Engineer: The target is a bacterial PIN domain-containing protein: MRAIIDTNVFIAGLLWRGSPHVLLEHAHAGTLTVISSSTLIAELAGVLGRAKFAAILSMTSTSLERTTAEVRQLAEIIDPPPLEHPVCRDSTDDHVLALALSANADMVVSGDDDLLVLGSFANIPIVTPAEADQRLVR

The starting minibinder is: GLEYEIEFEPLSDDEVRVEVEVEWEGQKASNTFIIDMFLSDAAQYFLKEEVEKLMSEITFDDEEDKLYASLLIYNLIVVTVREMKEEIDELNQ

The predicted pose of the binder on its target:
Amino acid sequence: MRAIIDTNVFIAGLLWRGSPHVLLEHAHAGTLTVISSSTLIAELAGVLGRAKFAAILSMTSTSLERTTAEVRQLAEIIDPPPLEHPVCRDSTDDHVLALALSANADMVVSGDDDLLVLGSFANIPIVTPAEADQRLVR
Amino acid sequence: GLEYEIEFEPLSDDEVRVEVEVEWEGQKASNTFIIDMFLSDAAQYFLKEEVEKLMSEITFDDEEDKLYASLLIYNLIVVTVREMKEEIDELNQ
């Protein structure tokens, strides 16, 4: 199963126990292929590089460099062309959809209501981390 | 940023009551719950839900700020509970 995981879900999966963390366990086990891009990795690095996250990274015994390296090691990297037409209000959200289409993703995993309200894109379901976990239970 | 107070009251060698109060841009929220000091996977999922309940009482203009506040409180509690359990286990040897 192939999934796009948005940046905030990925950060949550790395830094607390919850449905996003379970998704990363599936990726380490090889039951889930996580798809990312240079754009999404740069977004993750930008968020975690802000000063307010420094204390959290220290408490979890990690770093910006280690976290981004883990994402690159865990994910299949694809850099898609942009969508032909805007879909979402935020161009960052359109990049997630472009990646899903280009990578033949089975699902997009997000906690962002702007993406979730679409329900699906090009027959690719847009689901919460909890829903994604349910789809992986076999 | 985020102002907070977190109080920990051990109820036994295995359970602690956590009282958390937060303030974000004039908005206040609080939650009180009991967590297993072993921090099993089930206990960590429960902690995440209790932090989410707390943060649901606050309106964040930026979703990144909500993520930051949530992760900070969650990890402060995890670290503190782990240290308390280690100290209790050392005293019982």

Analyst: Every structure and binding outcome discussed here comes from computation rather than measurement.

Engineer: Taking the starting design as the baseline, the first edit is Q44→A, in the binder's first helix, where the glutamine rests against target R17. In your opinion, does it push affinity up or down?

Analyst: Neither direction, the predictions suggest. Alanine still touches target R17, although binder D41 loses its salt bridge to that arginine. Neither the bridge nor the glutamine's amide seems essential. Only improvements are carried forward, so the baseline stays.

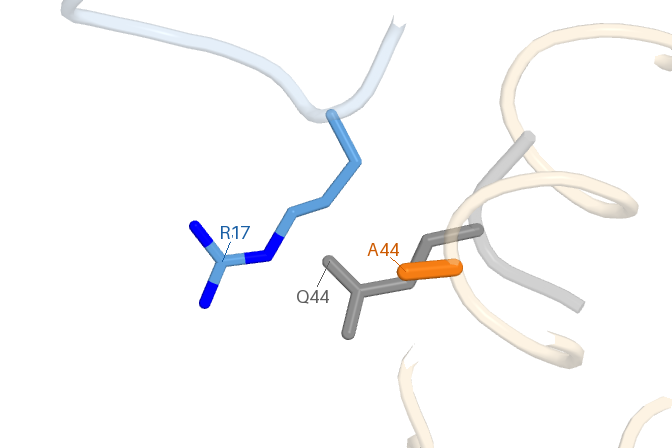
Q44→A beside target R17, with the old side chain in gray, the new one in orange and the target's residues in blue. Dashes in these pictures mark polar contacts in a single prediction; the text goes by what most predictions agree on, which may be fewer bonds.

Engineer: Q44→E puts a negative charge beside that same target arginine. Does it leave affinity intact?

Analyst: Yes, predicted affinity is intact, and Q44 stays. The glutamate forms a salt bridge with target R17, while binder Y45 loses contact with target V22. The new charge pair may only just repay the cost of shedding water.

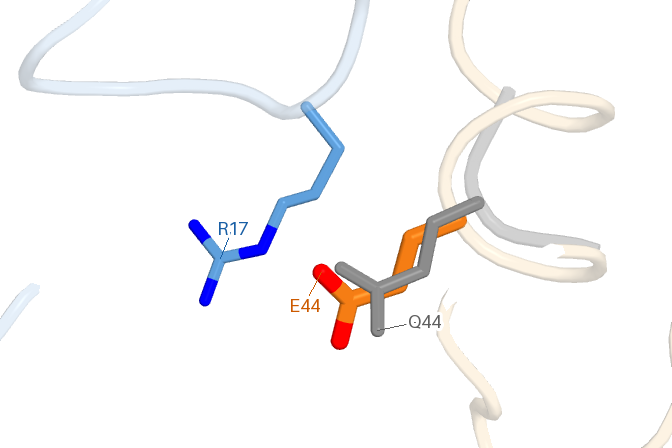
Q44→E beside target R17.

Engineer: In the binder's second helix, Y68 lies against target K52, F53 and I56. How would Y68→E change engagement with the target?

Analyst: It weakens predicted engagement, so the tyrosine stays. The mutant cannot be placed reliably on the target, which leaves no new contacts to interpret. Plausibly, a charged carboxylate is a poor substitute for a ring beside the hydrophobic F53 and I56.

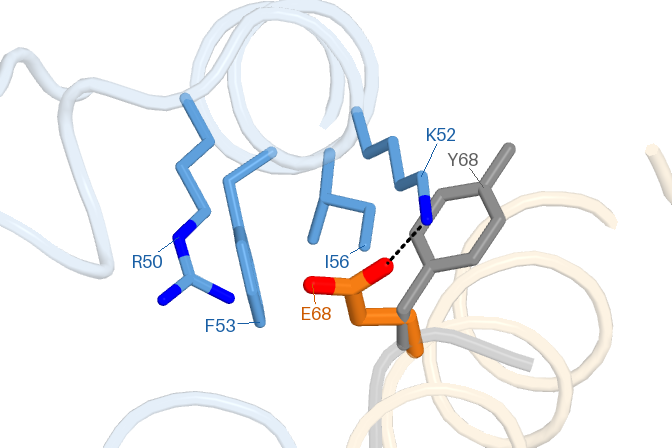
Y68→E with target R50, K52, F53 and I56.

Engineer: Can I order F38→P with E64→R without worrying about losing binding? Binder F38 is in a loop with no lasting target contact. E64, in the second helix, touches target V47 and F53 and forms salt bridges with R50 and K52.

Analyst: Yes, binding is predicted to improve, and both edits enter the baseline. P38 makes no lasting contact either. R64 hydrogen-bonds to target N8, pairs with E43 and still touches V47 and F53, though it sits near the positive R50. Binder L67 gains target F53, binder N75 gains target I56 and T60, and binder L71 loses target I56. Proline might stiffen the loop, or the new contacts might help, but this mutant cannot separate the two edits.

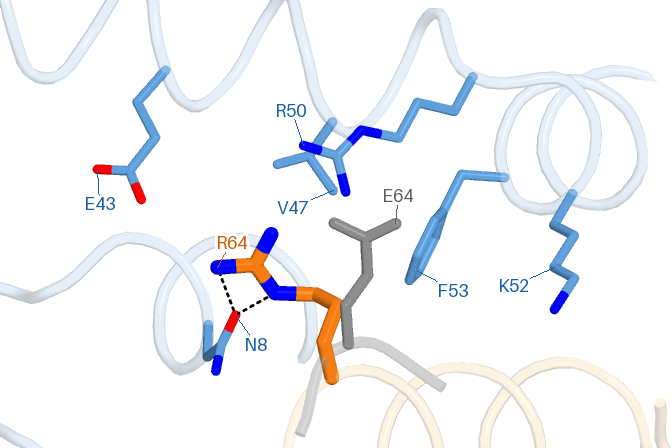
E64→R with target N8, E43, V47, R50, K52 and F53.

Engineer: Binder L71, in the second helix, sits against target L15 and W16. Would the L71→F mutant bind better or worse than the baseline?

Analyst: Far worse, as modelled, so leucine stays. The ring keeps those neighbors and also reaches target I11, A12 and F53. However, binder L67 loses target I11, binder R64 loses target F53, and binder Y45 loses target V22. The extra bulk probably disturbs the fit of the surrounding interface.

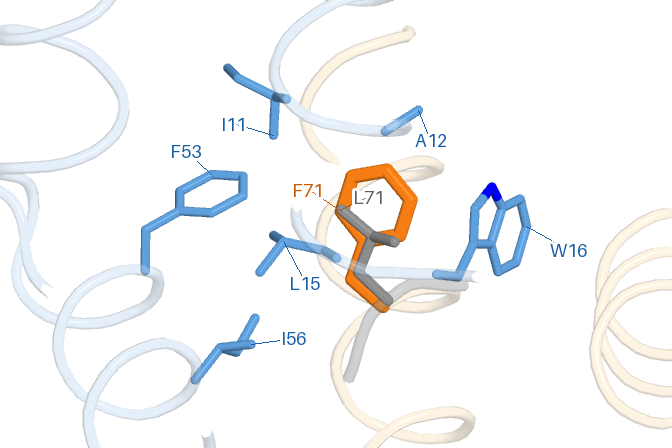
L71→F among target I11, A12, L15, W16, F53 and I56.

Engineer: Binder E63, also in the second helix, has no consistent partner on the target. Does E63→S move affinity up or down?

Analyst: Neither, going by the computed result. Serine adds a hydrogen bond to target N8, but that may simply replace one with water. The baseline keeps E63.

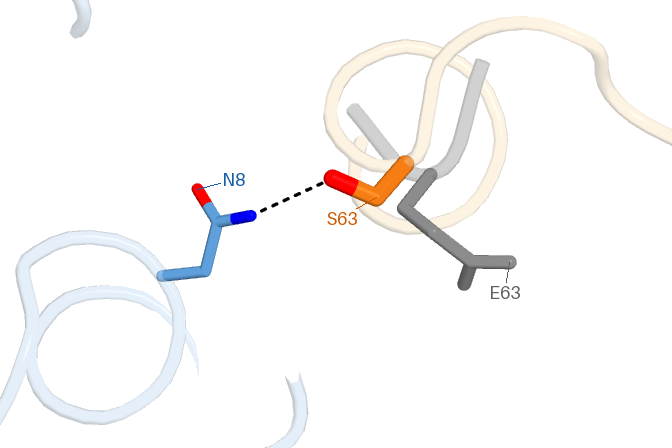
E63→S beside target N8.

Engineer: Back in the first helix, binder K48 lies along target W16, R17 and G18. Does K48→T leave affinity intact?

Analyst: Predicted affinity actually increases, and T48 joins the baseline. Threonine still touches target W16 and R17, and it hydrogen-bonds to the backbone of R17. Its short side chain likely holds the hydroxyl at a good distance from this target loop. The gain comes even though binder D41 loses its salt bridge to R17 and binder N75 loses target T60.

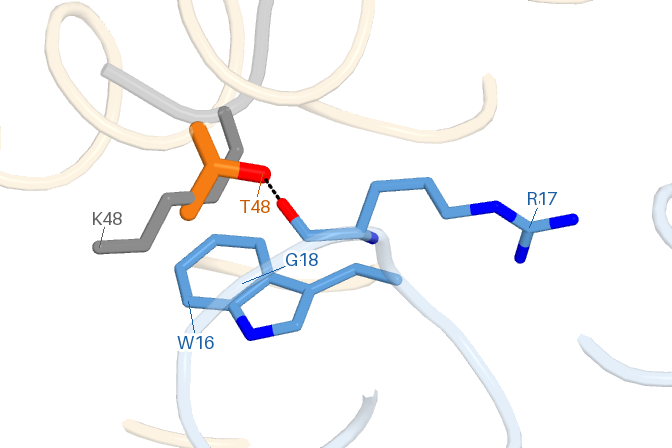
K48→T with target W16, R17 and G18.

Engineer: One turn away, binder Y45 covers target R17, G18 and V22. What would Y45→E do to engagement?

Analyst: It leaves modelled engagement about the same, so Y45 remains. Glutamate only grazes target R17, while binder D41 regains its salt bridge there. Either that compensates, or the ring contributes little in the first place.

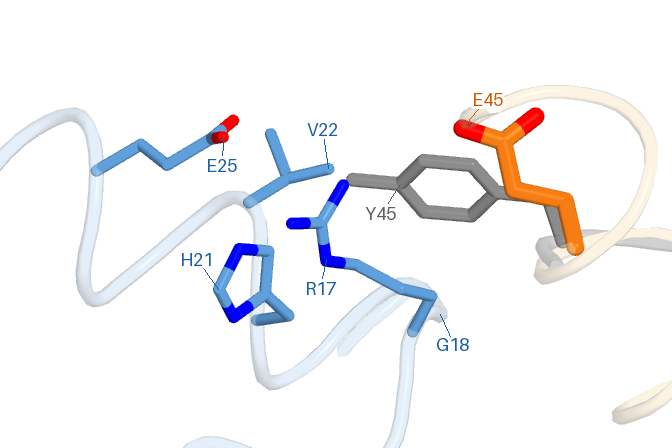
Y45→E with target R17, G18, H21, V22 and E25.

Engineer: Binder E52, in the first helix, leans on target W16. Can I order E52→L without risking binding?

Analyst: Yes, binding is expected to hold steady, though the edit isn't adopted. Leucine touches the same tryptophan. Glutamate's methylene groups may already supply all the nonpolar contact that is useful here.

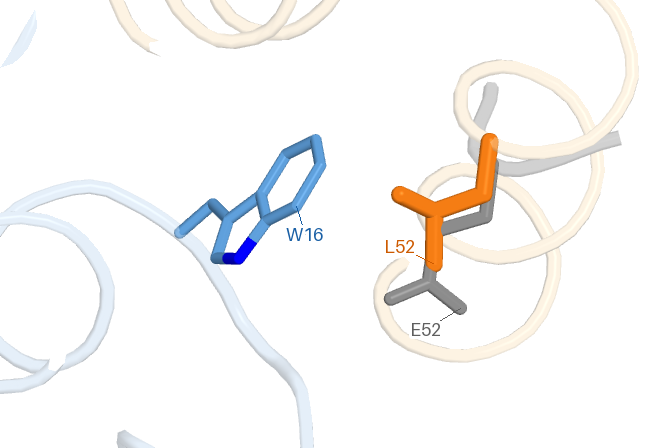
E52→L beside target W16.

Engineer: T48→M replaces the binder threonine that touches target W16 and R17 and bonds to the latter's backbone. Is that better or worse than the baseline?

Analyst: Predicted binding is far worse, and T48 stays. Methionine touches target W16, R17 and G18, but the hydrogen bond disappears, and binder E52 loses contact with W16. A longer side chain without the hydroxyl seems to give up an anchor, and it may crowd its neighbor too.

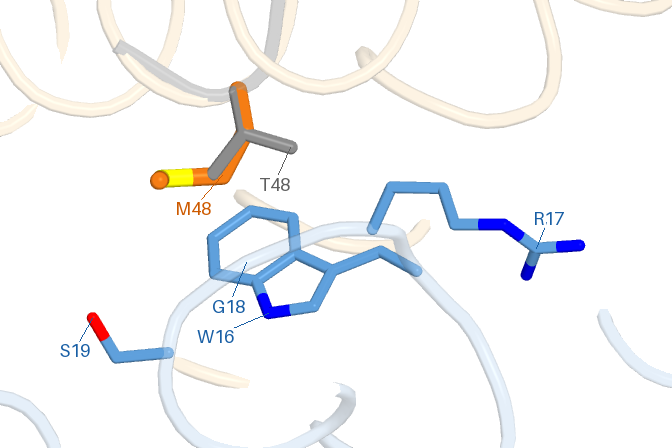
T48→M with target W16, R17, G18 and S19.

Engineer: Binder R64 currently hydrogen-bonds to target N8, pairs with E43, touches V47 and lies near R50. I'd welcome your opinion on whether restoring the glutamate, R64→E, pushes affinity up or down.

Analyst: Up, in the predictions, so the baseline now has E64 alongside P38 and T48. Glutamate recovers its salt bridges with target R50 and K52 and rests against V47 and F53. An acid likely suits that positive patch better. This hints that F38→P drove the earlier paired gain, but the proline is never tried alone, and binder position 48 has changed in between.

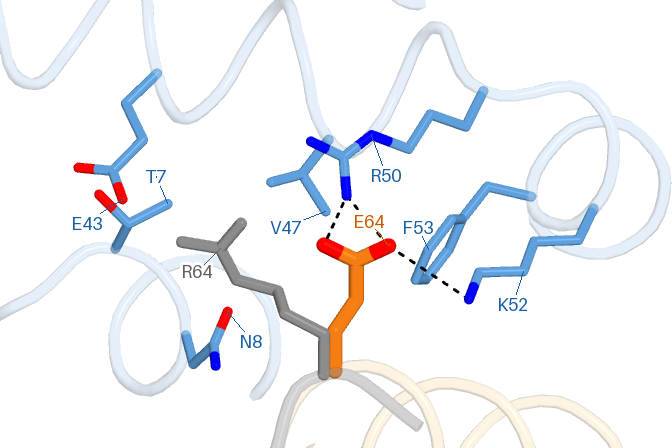
R64→E with target T7, N8, E43, V47, R50, K52 and F53.

Engineer: Does T48→Q together with E64→W preserve affinity? The threonine holds the target loop at W16 and R17, and the glutamate pairs with target R50 and K52.

Analyst: No, computed affinity drops, and neither edit is kept. Glutamine touches target W16, R17 and G18 without the backbone hydrogen bond, and binder E52 again loses W16. The new tryptophan spreads over target T7, N8, E43, V47 and R50 but cannot form salt bridges. Either edit, or both, could be responsible.

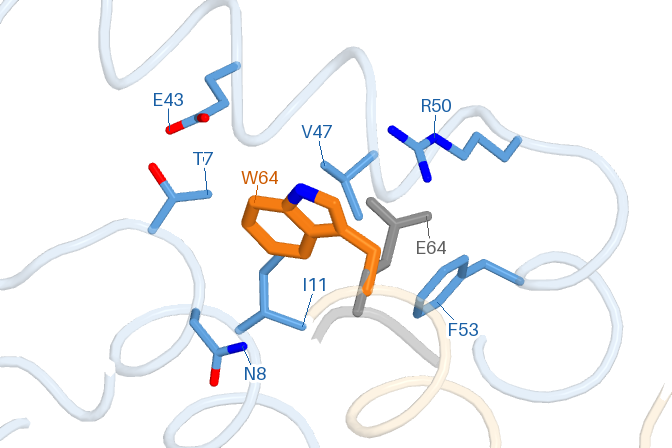
E64→W with target T7, N8, I11, E43, V47, R50 and F53.

Engineer: Y68→F removes the hydroxyl from the binder ring that meets target K52, F53 and I56. How would that change engagement?

Analyst: Predicted engagement is essentially unchanged, and the baseline stays. Phenylalanine keeps the same partners, which suggests that the ring does the work and the hydroxyl is dispensable.

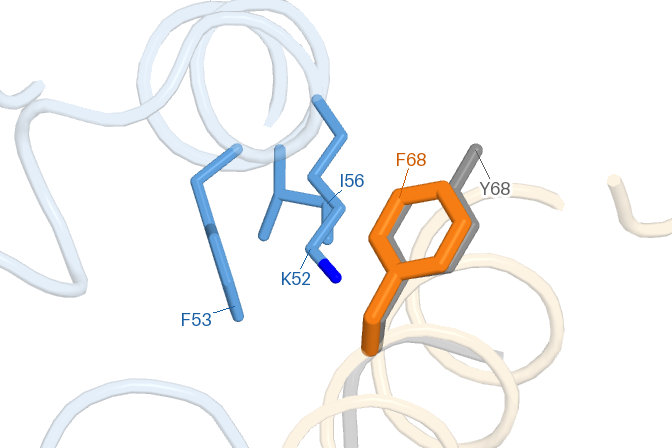
Y68→F with target K52, F53 and I56.

Engineer: Suppose I combine Y68→F with Y45→F, where the tyrosine touches target R17, G18 and V22. Can I order that without losing binding?

Analyst: Yes, binding is predicted to hold, with no gain to carry forward. Both rings keep their contacts, so neither hydroxyl appears necessary. Binder E63 comes near target D113, another negative charge, without an evident penalty.

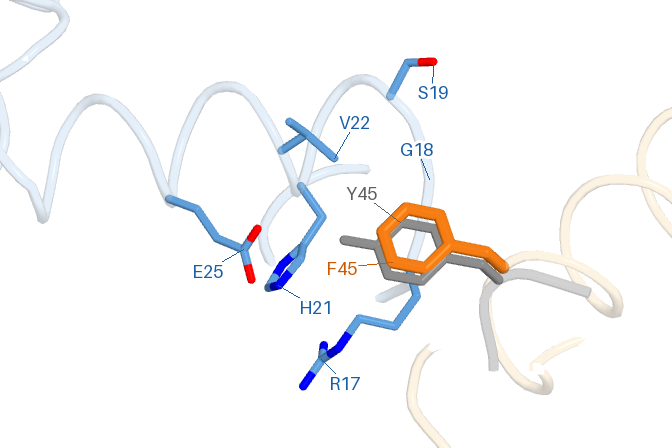
Y45→F with target R17, G18, S19, H21, V22 and E25.

Engineer: Would a mutant with E52→G and Y68→E bind better or worse than the baseline? Those binder positions meet target W16 and the target's K52, F53 and I56 patch, respectively.

Analyst: Far worse, by prediction, so both edits are dropped. Glycine has no lasting target contact, and E68 retains only target K52. Losing the ring's hydrophobic contacts fits the earlier Y68→E result. Glycine may also loosen the first helix, but its share isn't isolated.

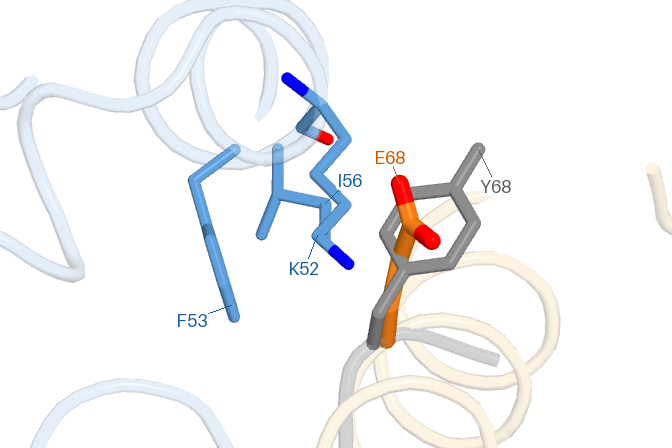
Y68→E with target K52, F53 and I56.

Engineer: Binder L72, in the second helix, contacts target I56. Do you expect L72→S to raise or lower affinity?

Analyst: Neither, as computed, and L72 stays. Serine just brushes target I56 and M59, and binder E63 again approaches target D113. The leucine's contact seems peripheral, since a small polar residue does about as well.

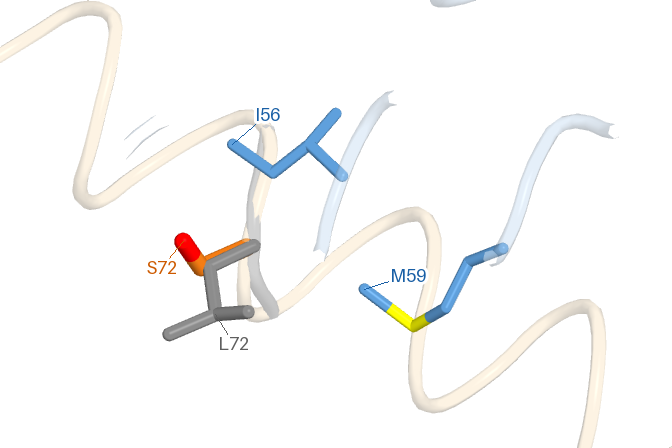
L72→S with target I56 and M59.

Engineer: Farther along that helix, binder V79 touches target M59. Does affinity survive V79→Y?

Analyst: Yes, modelled affinity is intact, and the baseline keeps valine. Tyrosine meets the same methionine and finds no new partner, so its extra bulk probably points toward solvent.

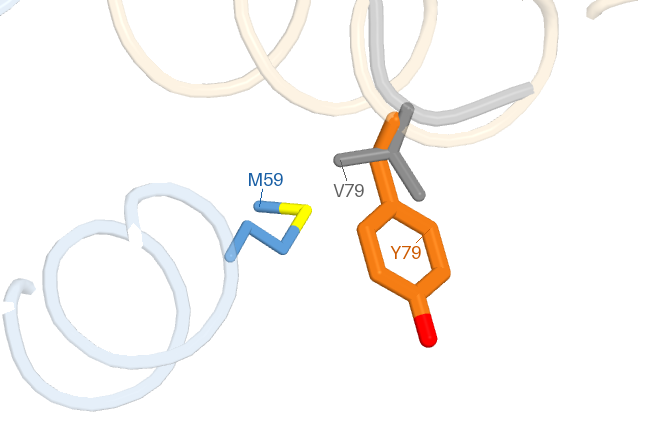
V79→Y beside target M59.

Engineer: Binder L71 now nestles against target L15, W16 and I56. How would L71→W affect engagement?

Analyst: It greatly weakens predicted engagement, so leucine stays. Tryptophan reaches target I11, A12 and F53 as well as L15 and W16, but leaves I56. Binder N75 picks up that isoleucine, while binder L67 loses target I11 and A12, and binder E64 loses target V47. As with phenylalanine, a large ring appears to win its contacts at its neighbors' expense.

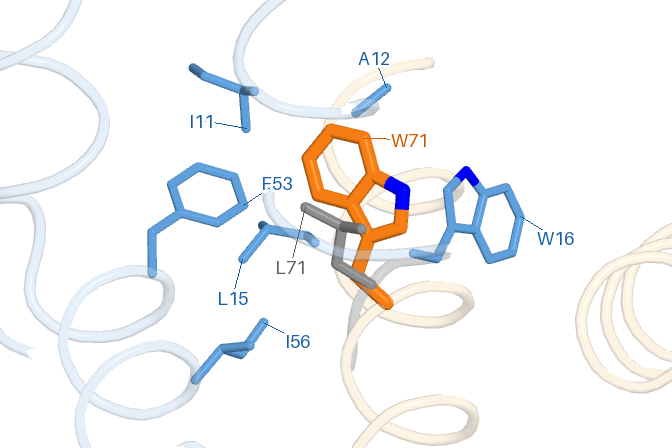
L71→W among target I11, A12, L15, W16, F53 and I56.

Engineer: Which design comes out best overall?

Analyst: The one carrying F38→P and K48→T, with position 64 back at its original glutamate. Its predicted binding is far better than the starting design's, and its interface is modelled with confidence.

Its sequence is: GLEYEIEFEPLSDDEVRVEVEVEWEGQKASNTFIIDMPLSDAAQYFLTEEVEKLMSEITFDDEEDKLYASLLIYNLIVVTVREMKEEIDELNQ

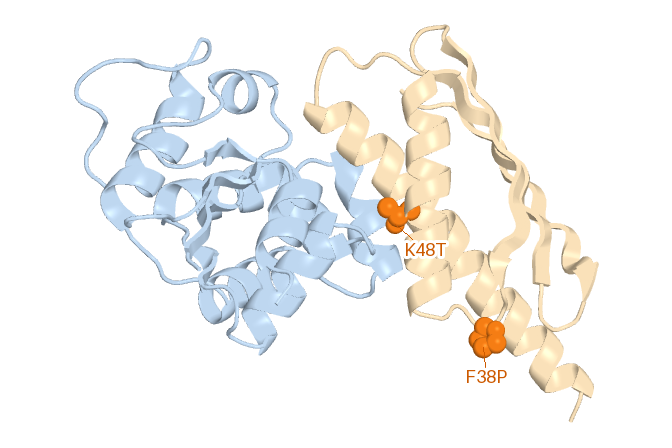
The final complex, with the target in pale blue, the binder in pale orange and the side chains changed by F38→P and K48→T as orange spheres.

Engineer: So what does this target want from a binder?

Analyst: The predictions favor a close fit around the target's W16 and R17 loop. Binder T48, V51, E52, S70, L71 and Y74 surround the tryptophan. Binder T48 and Y74 hydrogen-bond to the target backbone at R17, and binder N75 does so at target L15, though V51, S70, Y74 and N75 are never varied. At binder position 48, the short, hydroxyl-bearing threonine is favored over the longer lysine or methionine.

Along the binder's second helix, the predictions favor leucine at 71, an aromatic ring at 68 against target F53 and I56, and glutamate at 64 facing target R50 and K52. Proline at binder position 38 is worth retaining, although contacts don't explain any benefit it brings. Binder positions 44, 45, 63, 72 and 79 tolerate the substitutions tried, and 52 accepts leucine.

The edits to avoid are large rings at 71, glutamate at 68 and methionine at 48. Extra contacts alone are a poor guide to predicted binding, especially when they displace those of neighboring residues.